Editing a nanobody against an XRE-family transcriptional regulator

The target is a helix-turn-helix XRE-family transcriptional regulator from Termititenax aidoneus, possibly a single domain of it: MSKEFTSADLKLLLSEKLSLLRQNSGETIEAAADSLDMAVSEYFRFLKGHRLPHLLTLLRINQKYGVNMDWWFSSLNELPGNPTVLKQHSFERQILCELKKVPPDLQKALLNMLKAFNKNLPTKWV

The starting binder is a nanobody: QVQLVESGGGLVQAEGSLRLSCLVSGDFFLLSTLGWYRQAPGKQREFVARIEGLWKEDYADSVRGRFTISKDNSKKTLYLQMGSLQPEDTAVYYCRLEFLGTYWGQGTQVTVSS

The predicted pose of the binder on its target:
């Protein structure tokens, strides 16, 4: 079995996450679509994993249900309203807070160093 | 709602190989923790292997290096590749799904003859 993350895997991941949000809210498919200003047919395609939502679509869903972008791609064991760890987001925020303490010239140098490091990483999913 | 159907069990000679499959019907295959457990006659059900999320695999010490768990998200199927089988591996093997609750399959018999 390939361990590479595919477009089909992504569609399934997002569809399952969307299904979880709707089930937790208790909404019908029609009500959920209406509250997102979305055609029912379009919502259904996302729900069944037949179409990949655009980033703007995910942001609208985020605003409605109070989840963030990290939630969609984080641990598959996470559930809405039951975050495993604010410390995972806190770790990234701690890095940002420390970066804000550093003068802008040094921030730019650190960014360039990170970009160089990332260019040498494999492009495969982990 | 969630149903698990195991297949691929049977009789095999020692040192042989067998591949078990578990077809999952229902939602949340990818988000669930999926695993294999086994129960020999007269013993309690024991953990064999599980897969959490996309890639986190965990194995019982007794099967590590001999068994490989995997899944096919498009087919909603969990697999257990069993190699170097020994008579002690004889048991009914159960598929388990954990997501907002626990679901079990009916089990499939694996018998390893000496």
């Amino acid at each position: 079995m390939s361990k590479e993350f595919t477009s089909a895997d992504l569609k399934l991941l997002l569809s399952e996450k969307l299904s979880l949000l709707r089930q937790n809210s208790g909404e019908t498919i029609e009500a959920a679509a209406d509250s997102l200003d979305m055609a029912v047919s379009e919502y259904f395609r996302f729900l069944k994993g037949h179409r990949l939502p655009h980033l703007l679509t995910l942001l609208r869903i985020n605003q409605k249900y109070g989840v963030n972008m990290d939630w969609w791609f984080s641990s598959l064991n996470e559930l809405p309203g039951n975050p495993t760890v604010l410390k995972q987001h806190s770790f990234e925020r701690q890095i940002l807070c420390e970066l804000k303490k550093v003068p802008p010239d040094l921030q730019k140098a650190l960014l360039n160093m990170l970009k160089a490091f990332n260019k040498n990483l494999p492009t495969k999913w982990v | 709602q969630v149903q698990l159907v195991e297949s691929g069990g049977g009789l095999v000679q020692a040192e042989g190989s067998l591949r078990l499959s578990c077809l999952v019907s229902g939602d949340f295959f990818l988000l669930s923790t999926l695993g294999w457990y086994r129960q020999a006659p007269g013993k309690q059900r024991e953990f064999v292997a599980r897969i959490e999320g996309l890639w986190k695999e965990d194995y019982a010490d007794s099967v590590r290096g001999r068994f490989t768990i995997s899944k096919d998200n498009s087919k909603k199927t969990l697999y257990l590749q069993m190699g170097s089988l020994q008579p002690e591996d004889t048991a009914v093997y159960y598929c388990r799904l954990e997501f907002l609750g626990t679901y079990w399959g009916q089990g499939t018999q694996v018998t390893v003859s000496s």

Residues are numbered sequentially along each chain, without an antibody numbering scheme. All structures and binding effects described here are predicted by computer, and none is measured.

The site combines a helical face, carrying the target's D9, L12, L13, E16 and L20, with the N-terminal residues K3 and F5 and a loop around L76. In the binder's CDR1, F28 and L30 rest on the helix, while the backbone of F29, L30 and L31 hydrogen-bonds to the target's E16. In CDR2, L54 touches the target's F5 and L76, and W55 and E57 engage its K3. The binder's framework residue N73 hydrogen-bonds to D9. Each step edits the working design, the highest-ranked sequence up to that point, and is compared with it.

The first step, F to P at position 29 in CDR1, is predicted to be deleterious. F29 donates a backbone hydrogen bond to the target's E16, and proline lacks the amide hydrogen to do so. That is a plausible cause, though the variant cannot be placed reliably on the target. The working design is unchanged.

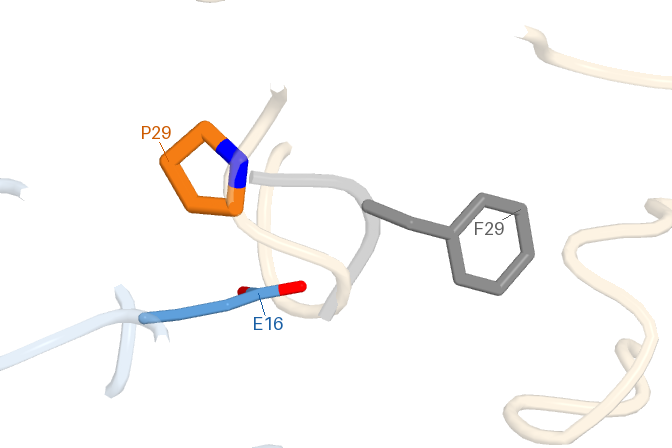
F to P at position 29 near the target's E16, with the variant laid onto the earlier pose, the old side chain in gray, the new one in orange and target residues in blue. Throughout, dashed lines are the polar contacts of just the one model drawn; the discussion ignores those that don't recur across predictions.

Next come L to N at position 30 and L to I at position 31 in CDR1, with L to N at position 100 in CDR3. The variant scores below the working design and is dropped. L30 lies against the target's L12 and L13, a greasy surface that may suit polar asparagine poorly. L31 contacts E16, and L100 has no consistent partner. With no dependable new structure, the loss cannot be traced to one edit.

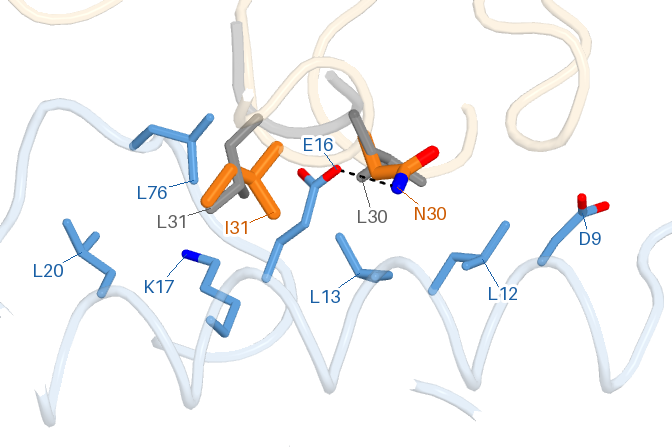
L to N at position 30 and L to I at position 31, with target residues including L12, L13 and E16.

Combining F to H at position 29, L to T at position 31 and W to R at position 55 leaves the binder less likely to bind, by the model. The new placement is again uncertain. The original residues engage the target's E16 and K3, and arginine at 55 could repel that lysine, but this is conjecture. None of these edits is kept.

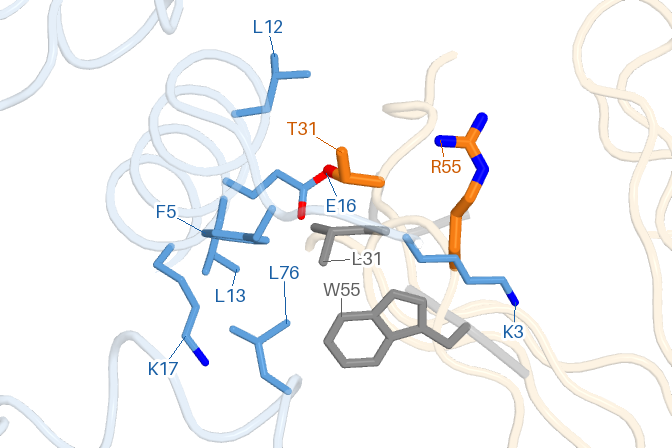
L to T at position 31 and W to R at position 55, with target residues including K3, F5 and E16.

The step making L to V at position 30, L to S at position 31 and L to F at position 100 ranks higher. V30 keeps the contacts with the target's L12, L13 and E16. S31 retains the backbone bond to E16, adds a side-chain hydrogen bond to it, and bonds backbone to backbone with L76. F100 reaches the target's L20 and N77 to L79 as the binder repositions. A hydroxyl is a natural partner for glutamate, but the edits share the credit, and all enter the working design.

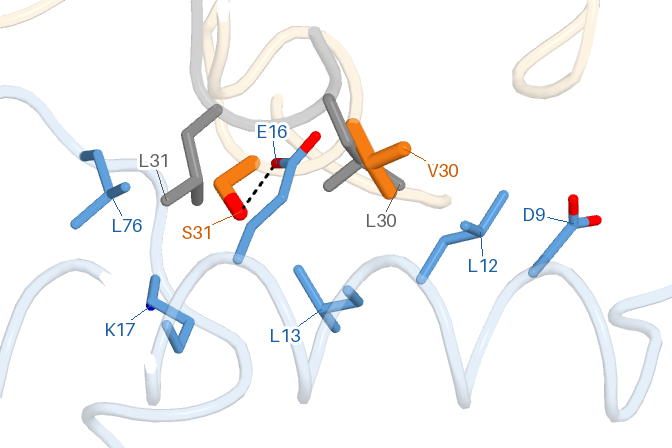
L to V at position 30 and L to S at position 31, with target residues including L12, L13, E16 and L76.

F to M at position 29 with V to A at position 30 is predicted to be damaging, so both are discarded. Alanine may be too short to cover the target's L12 and L13 as valine does. Methionine could still make the backbone bond to E16, but no trustworthy complex emerges to check either idea.

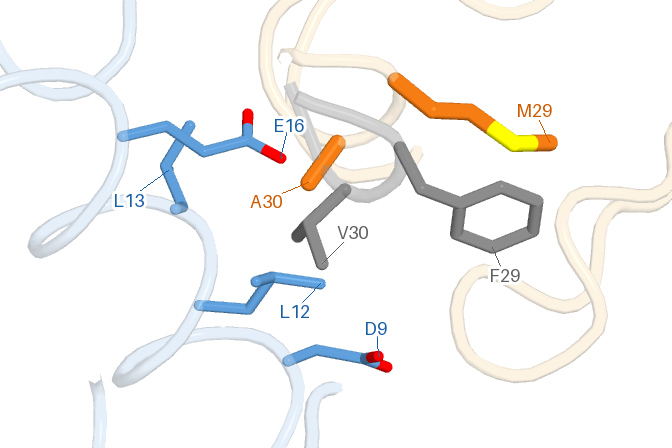
F to M at position 29 and V to A at position 30, with the target's D9, L12, L13 and E16.

Together, I to F at position 51 in CDR2 and F to A at position 100 are predicted to be neutral. I51 only grazes the target's K3, and neither new residue holds a lasting contact. The binder shifts, and its T33 gains a hydrogen bond to the target's N77. The ring at 100 therefore seems dispensable here, although compensation is possible. The working design stays as it is.

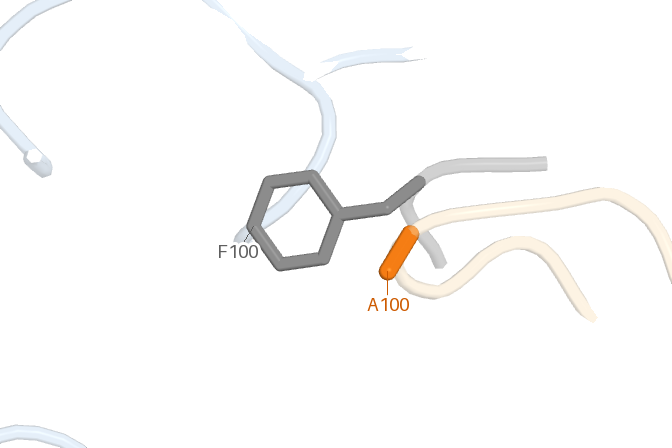
F to A at position 100, with the old binder laid onto the new pose and no target residue near enough to draw.

F to G at position 99 in CDR3 is predicted to be beneficial and is carried forward. F99 leans on the target's L76, whereas glycine merely brushes L76 and N77. The binder resettles, bringing its T33 and E98 to N77. It also loses the salt bridge from E57 to K3 and puts its E52 near the target's like-charged E78. Removing the ring may let the target's loop fit more comfortably, but the contacts alone do not explain the gain.

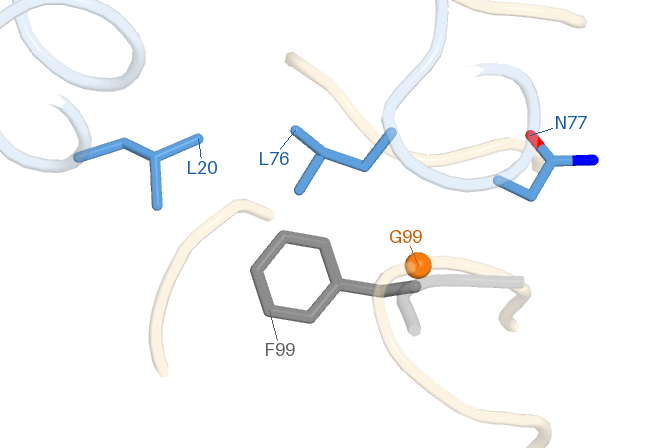
F to G at position 99, with the target's L20, L76 and N77.

With G to R at position 53 in CDR2 and F to L at position 100, the binder is more likely to bind, by the model. G53 hardly reaches the target's S75. R53 lies along F73, S74 and S75 and hydrogen-bonds to the backbone of F73 and S74, where carbonyl oxygens would suit its guanidinium group. L100 touches L20 and L76, as F100 does by this stage. The binder moves, bringing L54 onto F73 while S31 and T33 lose their bonds to the target's loop. Arginine is the likelier contributor, though it is not tested alone. Both edits are kept.

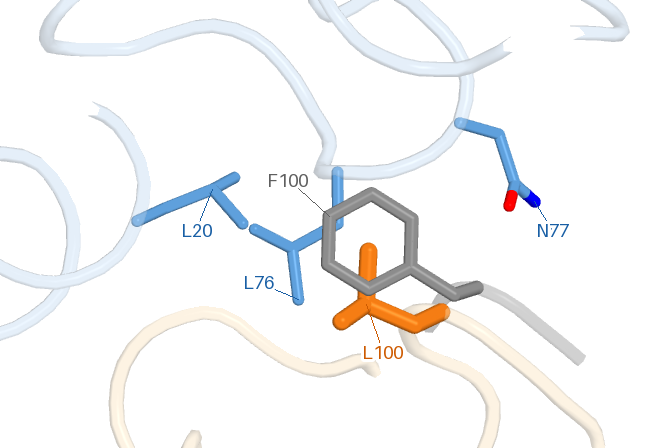
F to L at position 100, with the target's L20, L76 and N77.

S to L at position 31, R to G at position 53 and W to Y at position 55 give a variant that ranks far lower and is set aside. L31 touches the target's E16, K17 and L76 but has no hydroxyl for E16. G53 gives up the hold on F73 to S75. Y55 touches only F5, where tryptophan also covers K3, E4 and D9. Any of these losses could contribute.

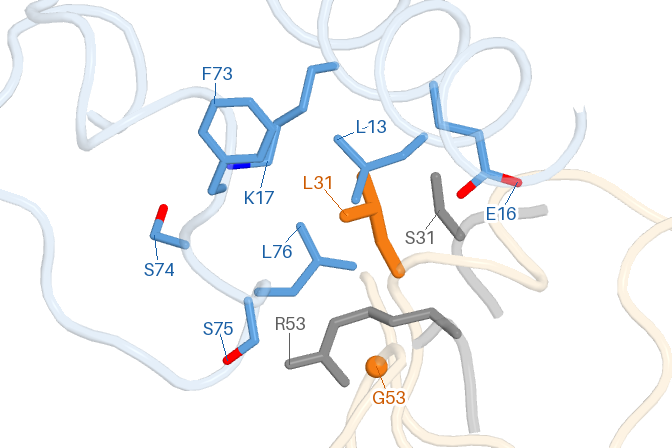
S to L at position 31 and R to G at position 53, with target residues including E16, F73, S74 and S75.

On its own, W to F at position 55 scores above the working design and joins it. Phenylalanine keeps the contacts with the target's E4, F5 and D9 and lets go of K3. A compact, nonpolar ring may fit better beside F5, although the contacts show no new interaction to account for the improvement.

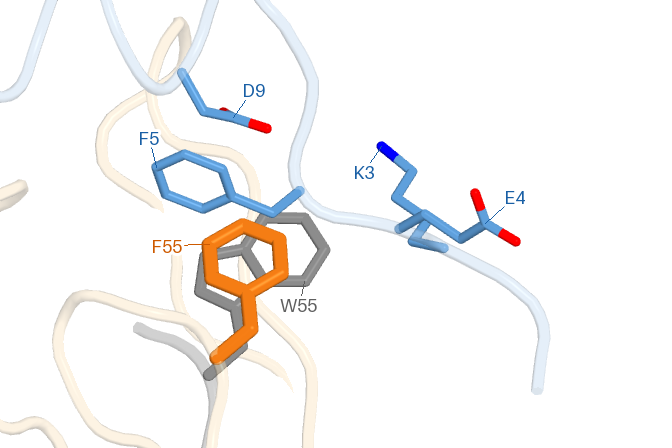
W to F at position 55, with the target's K3, E4, F5 and D9.

V to L at position 30 is predicted to be strongly deleterious, so valine stays. Leucine still touches the target's L12 and L13 and keeps the backbone bond to E16, but its side chain contacts D9 in place of E16. The binder's S31 and T33 regain bonds to the target's loop, while R53 loses its bond to S74 and F55 leaves D9. The longer side chain seems to disturb how CDR2 sits.

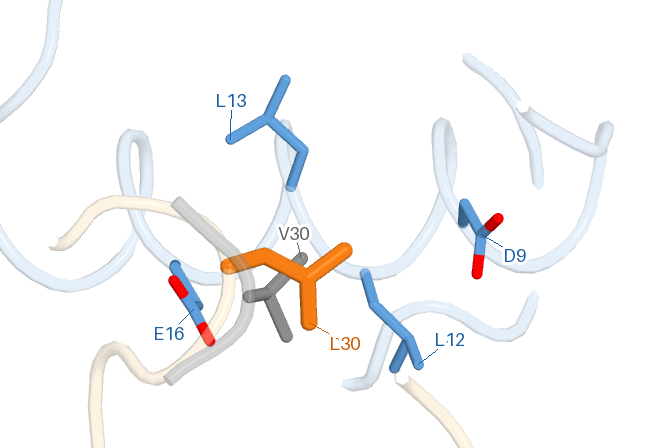
V to L at position 30, with the target's D9, L12, L13 and E16.

The variant with L to W at position 54 ranks lower and is not retained. Tryptophan keeps leucine's contacts with the target's F5 and F73 and adds L13, but the neighbouring R53 loses its bond to S74. The larger ring may gain hydrophobic contact at the expense of that arginine's placement.

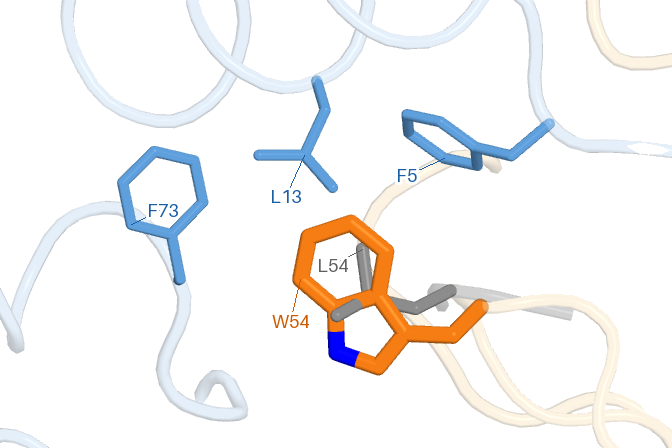
L to W at position 54, with the target's F5, L13 and F73.

Pairing R to G at position 53 with G to A at position 99 makes the binder much less likely to bind, by the model. A99 touches the target's L76, but arginine's hydrogen bonds vanish, the binder's L54 leaves F73, and F55 leaves E4 and D9. This suggests that R53 steadies CDR2, though the added methyl at 99 may also cost something. Neither edit is kept.

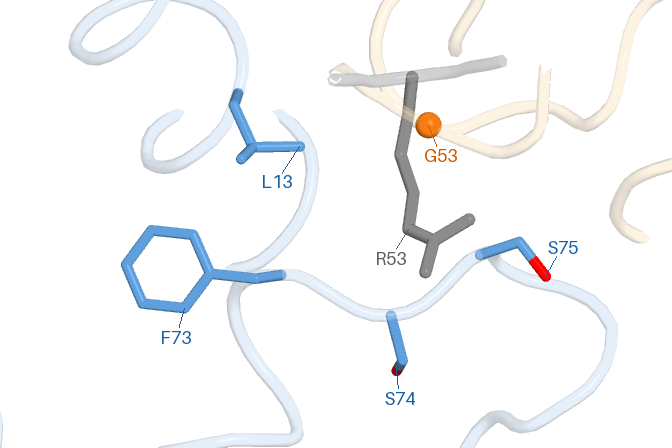
R to G at position 53, with the target's L13, F73, S74 and S75.

F to L at position 28, S to G at position 31 and G to Y at position 99 score far below the working design and are dropped. They remove a ring resting on the target's E16, L20 and L76, delete the hydroxyl that bonds to E16, and restore bulk near L76. The resulting complex is too uncertain to separate these effects.

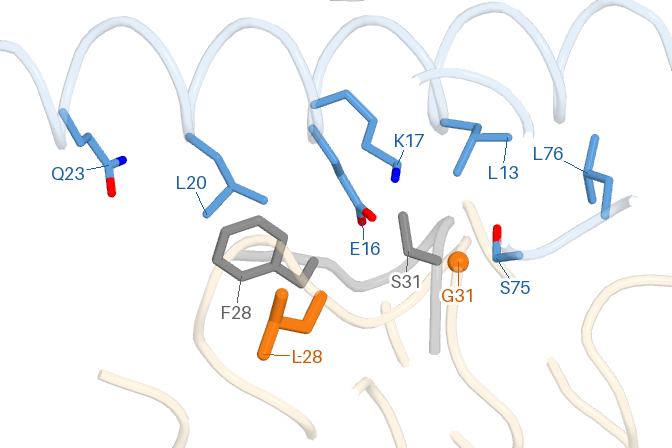
F to L at position 28 and S to G at position 31, with target residues including E16, L20 and L76.

F to V at position 28 alone is predicted to be severely damaging, and phenylalanine remains. V28 touches the target's L76 and makes a backbone bond to E16, but no longer covers L20. The binder's L100 also loses L20, and its L54 and F55 lose F73 and D9 respectively. The ring probably bridges the target's helix and loop in a way that a shorter side chain cannot.

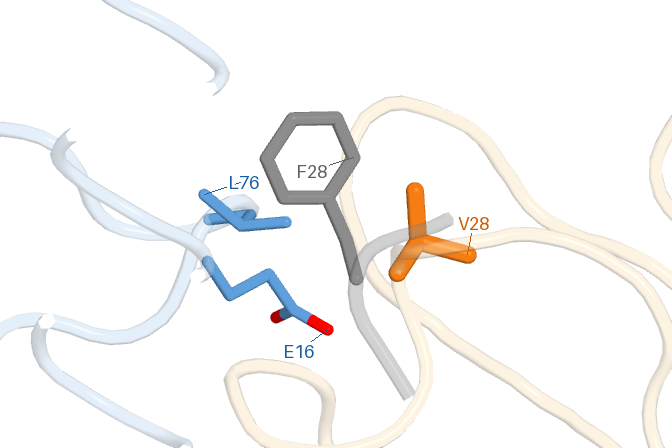
F to V at position 28, with the old binder laid onto the new pose beside the target's E16 and L76.

With S to R at position 31, the binder ranks far lower, so serine is retained. Arginine might seem a good partner for the target's E16, yet no convincing placement results. Serine bonds to E16 while touching L76, and a long cationic side chain may be too bulky there or too close to the target's K17.

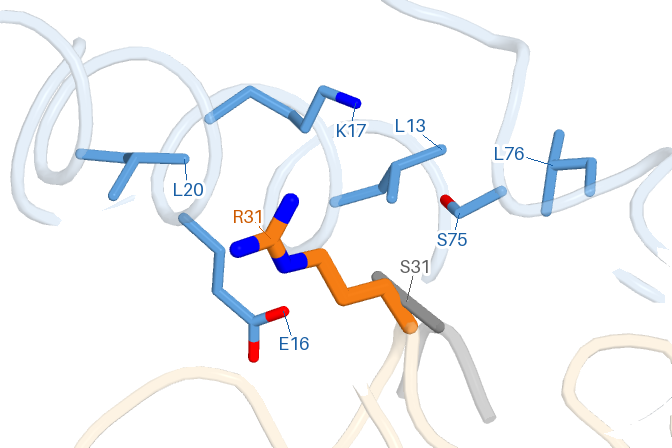
S to R at position 31, with target residues including E16, K17 and L76.

The best design overall differs from the start by V30, S31, R53, F55 and G99. It ranks far higher, and its predicted interface is confident: QVQLVESGGGLVQAEGSLRLSCLVSGDFFVSSTLGWYRQAPGKQREFVARIERLFKEDYADSVRGRFTISKDNSKKTLYLQMGSLQPEDTAVYYCRLEGLGTYWGQGTQVTVSS

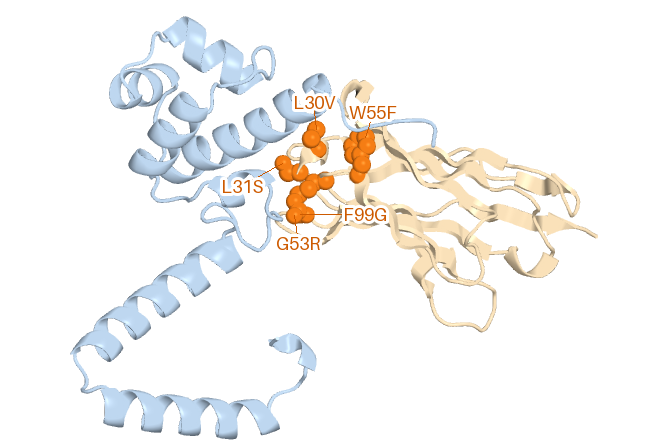
The whole final complex, with the target in pale blue, the binder in pale orange and side chains that differ from the start as orange spheres.

Against this target, the predictions favor a CDR1 built around the target's E16, with backbone hydrogen bonds from binder positions 29 to 31 and a small hydroxyl side chain at 31. Position 28 does best with phenylalanine spanning the target's L20 and L76, and position 30 with valine against L12 and L13. In CDR2, they favor arginine at 53 for the backbone of the target's F73 and S74, leucine at 54 between F5 and F73, and phenylalanine at 55 beside F5. The binder's N73 keeps its bond to D9. In CDR3, glycine is preferred at 99, while 100 appears more forgiving.

The predictions argue against proline at 29, a small side chain at 28, and extra bulk at 30, 31, 54 or 99. Around the target's helix, a side chain of the right size appears to matter more than one that reaches further.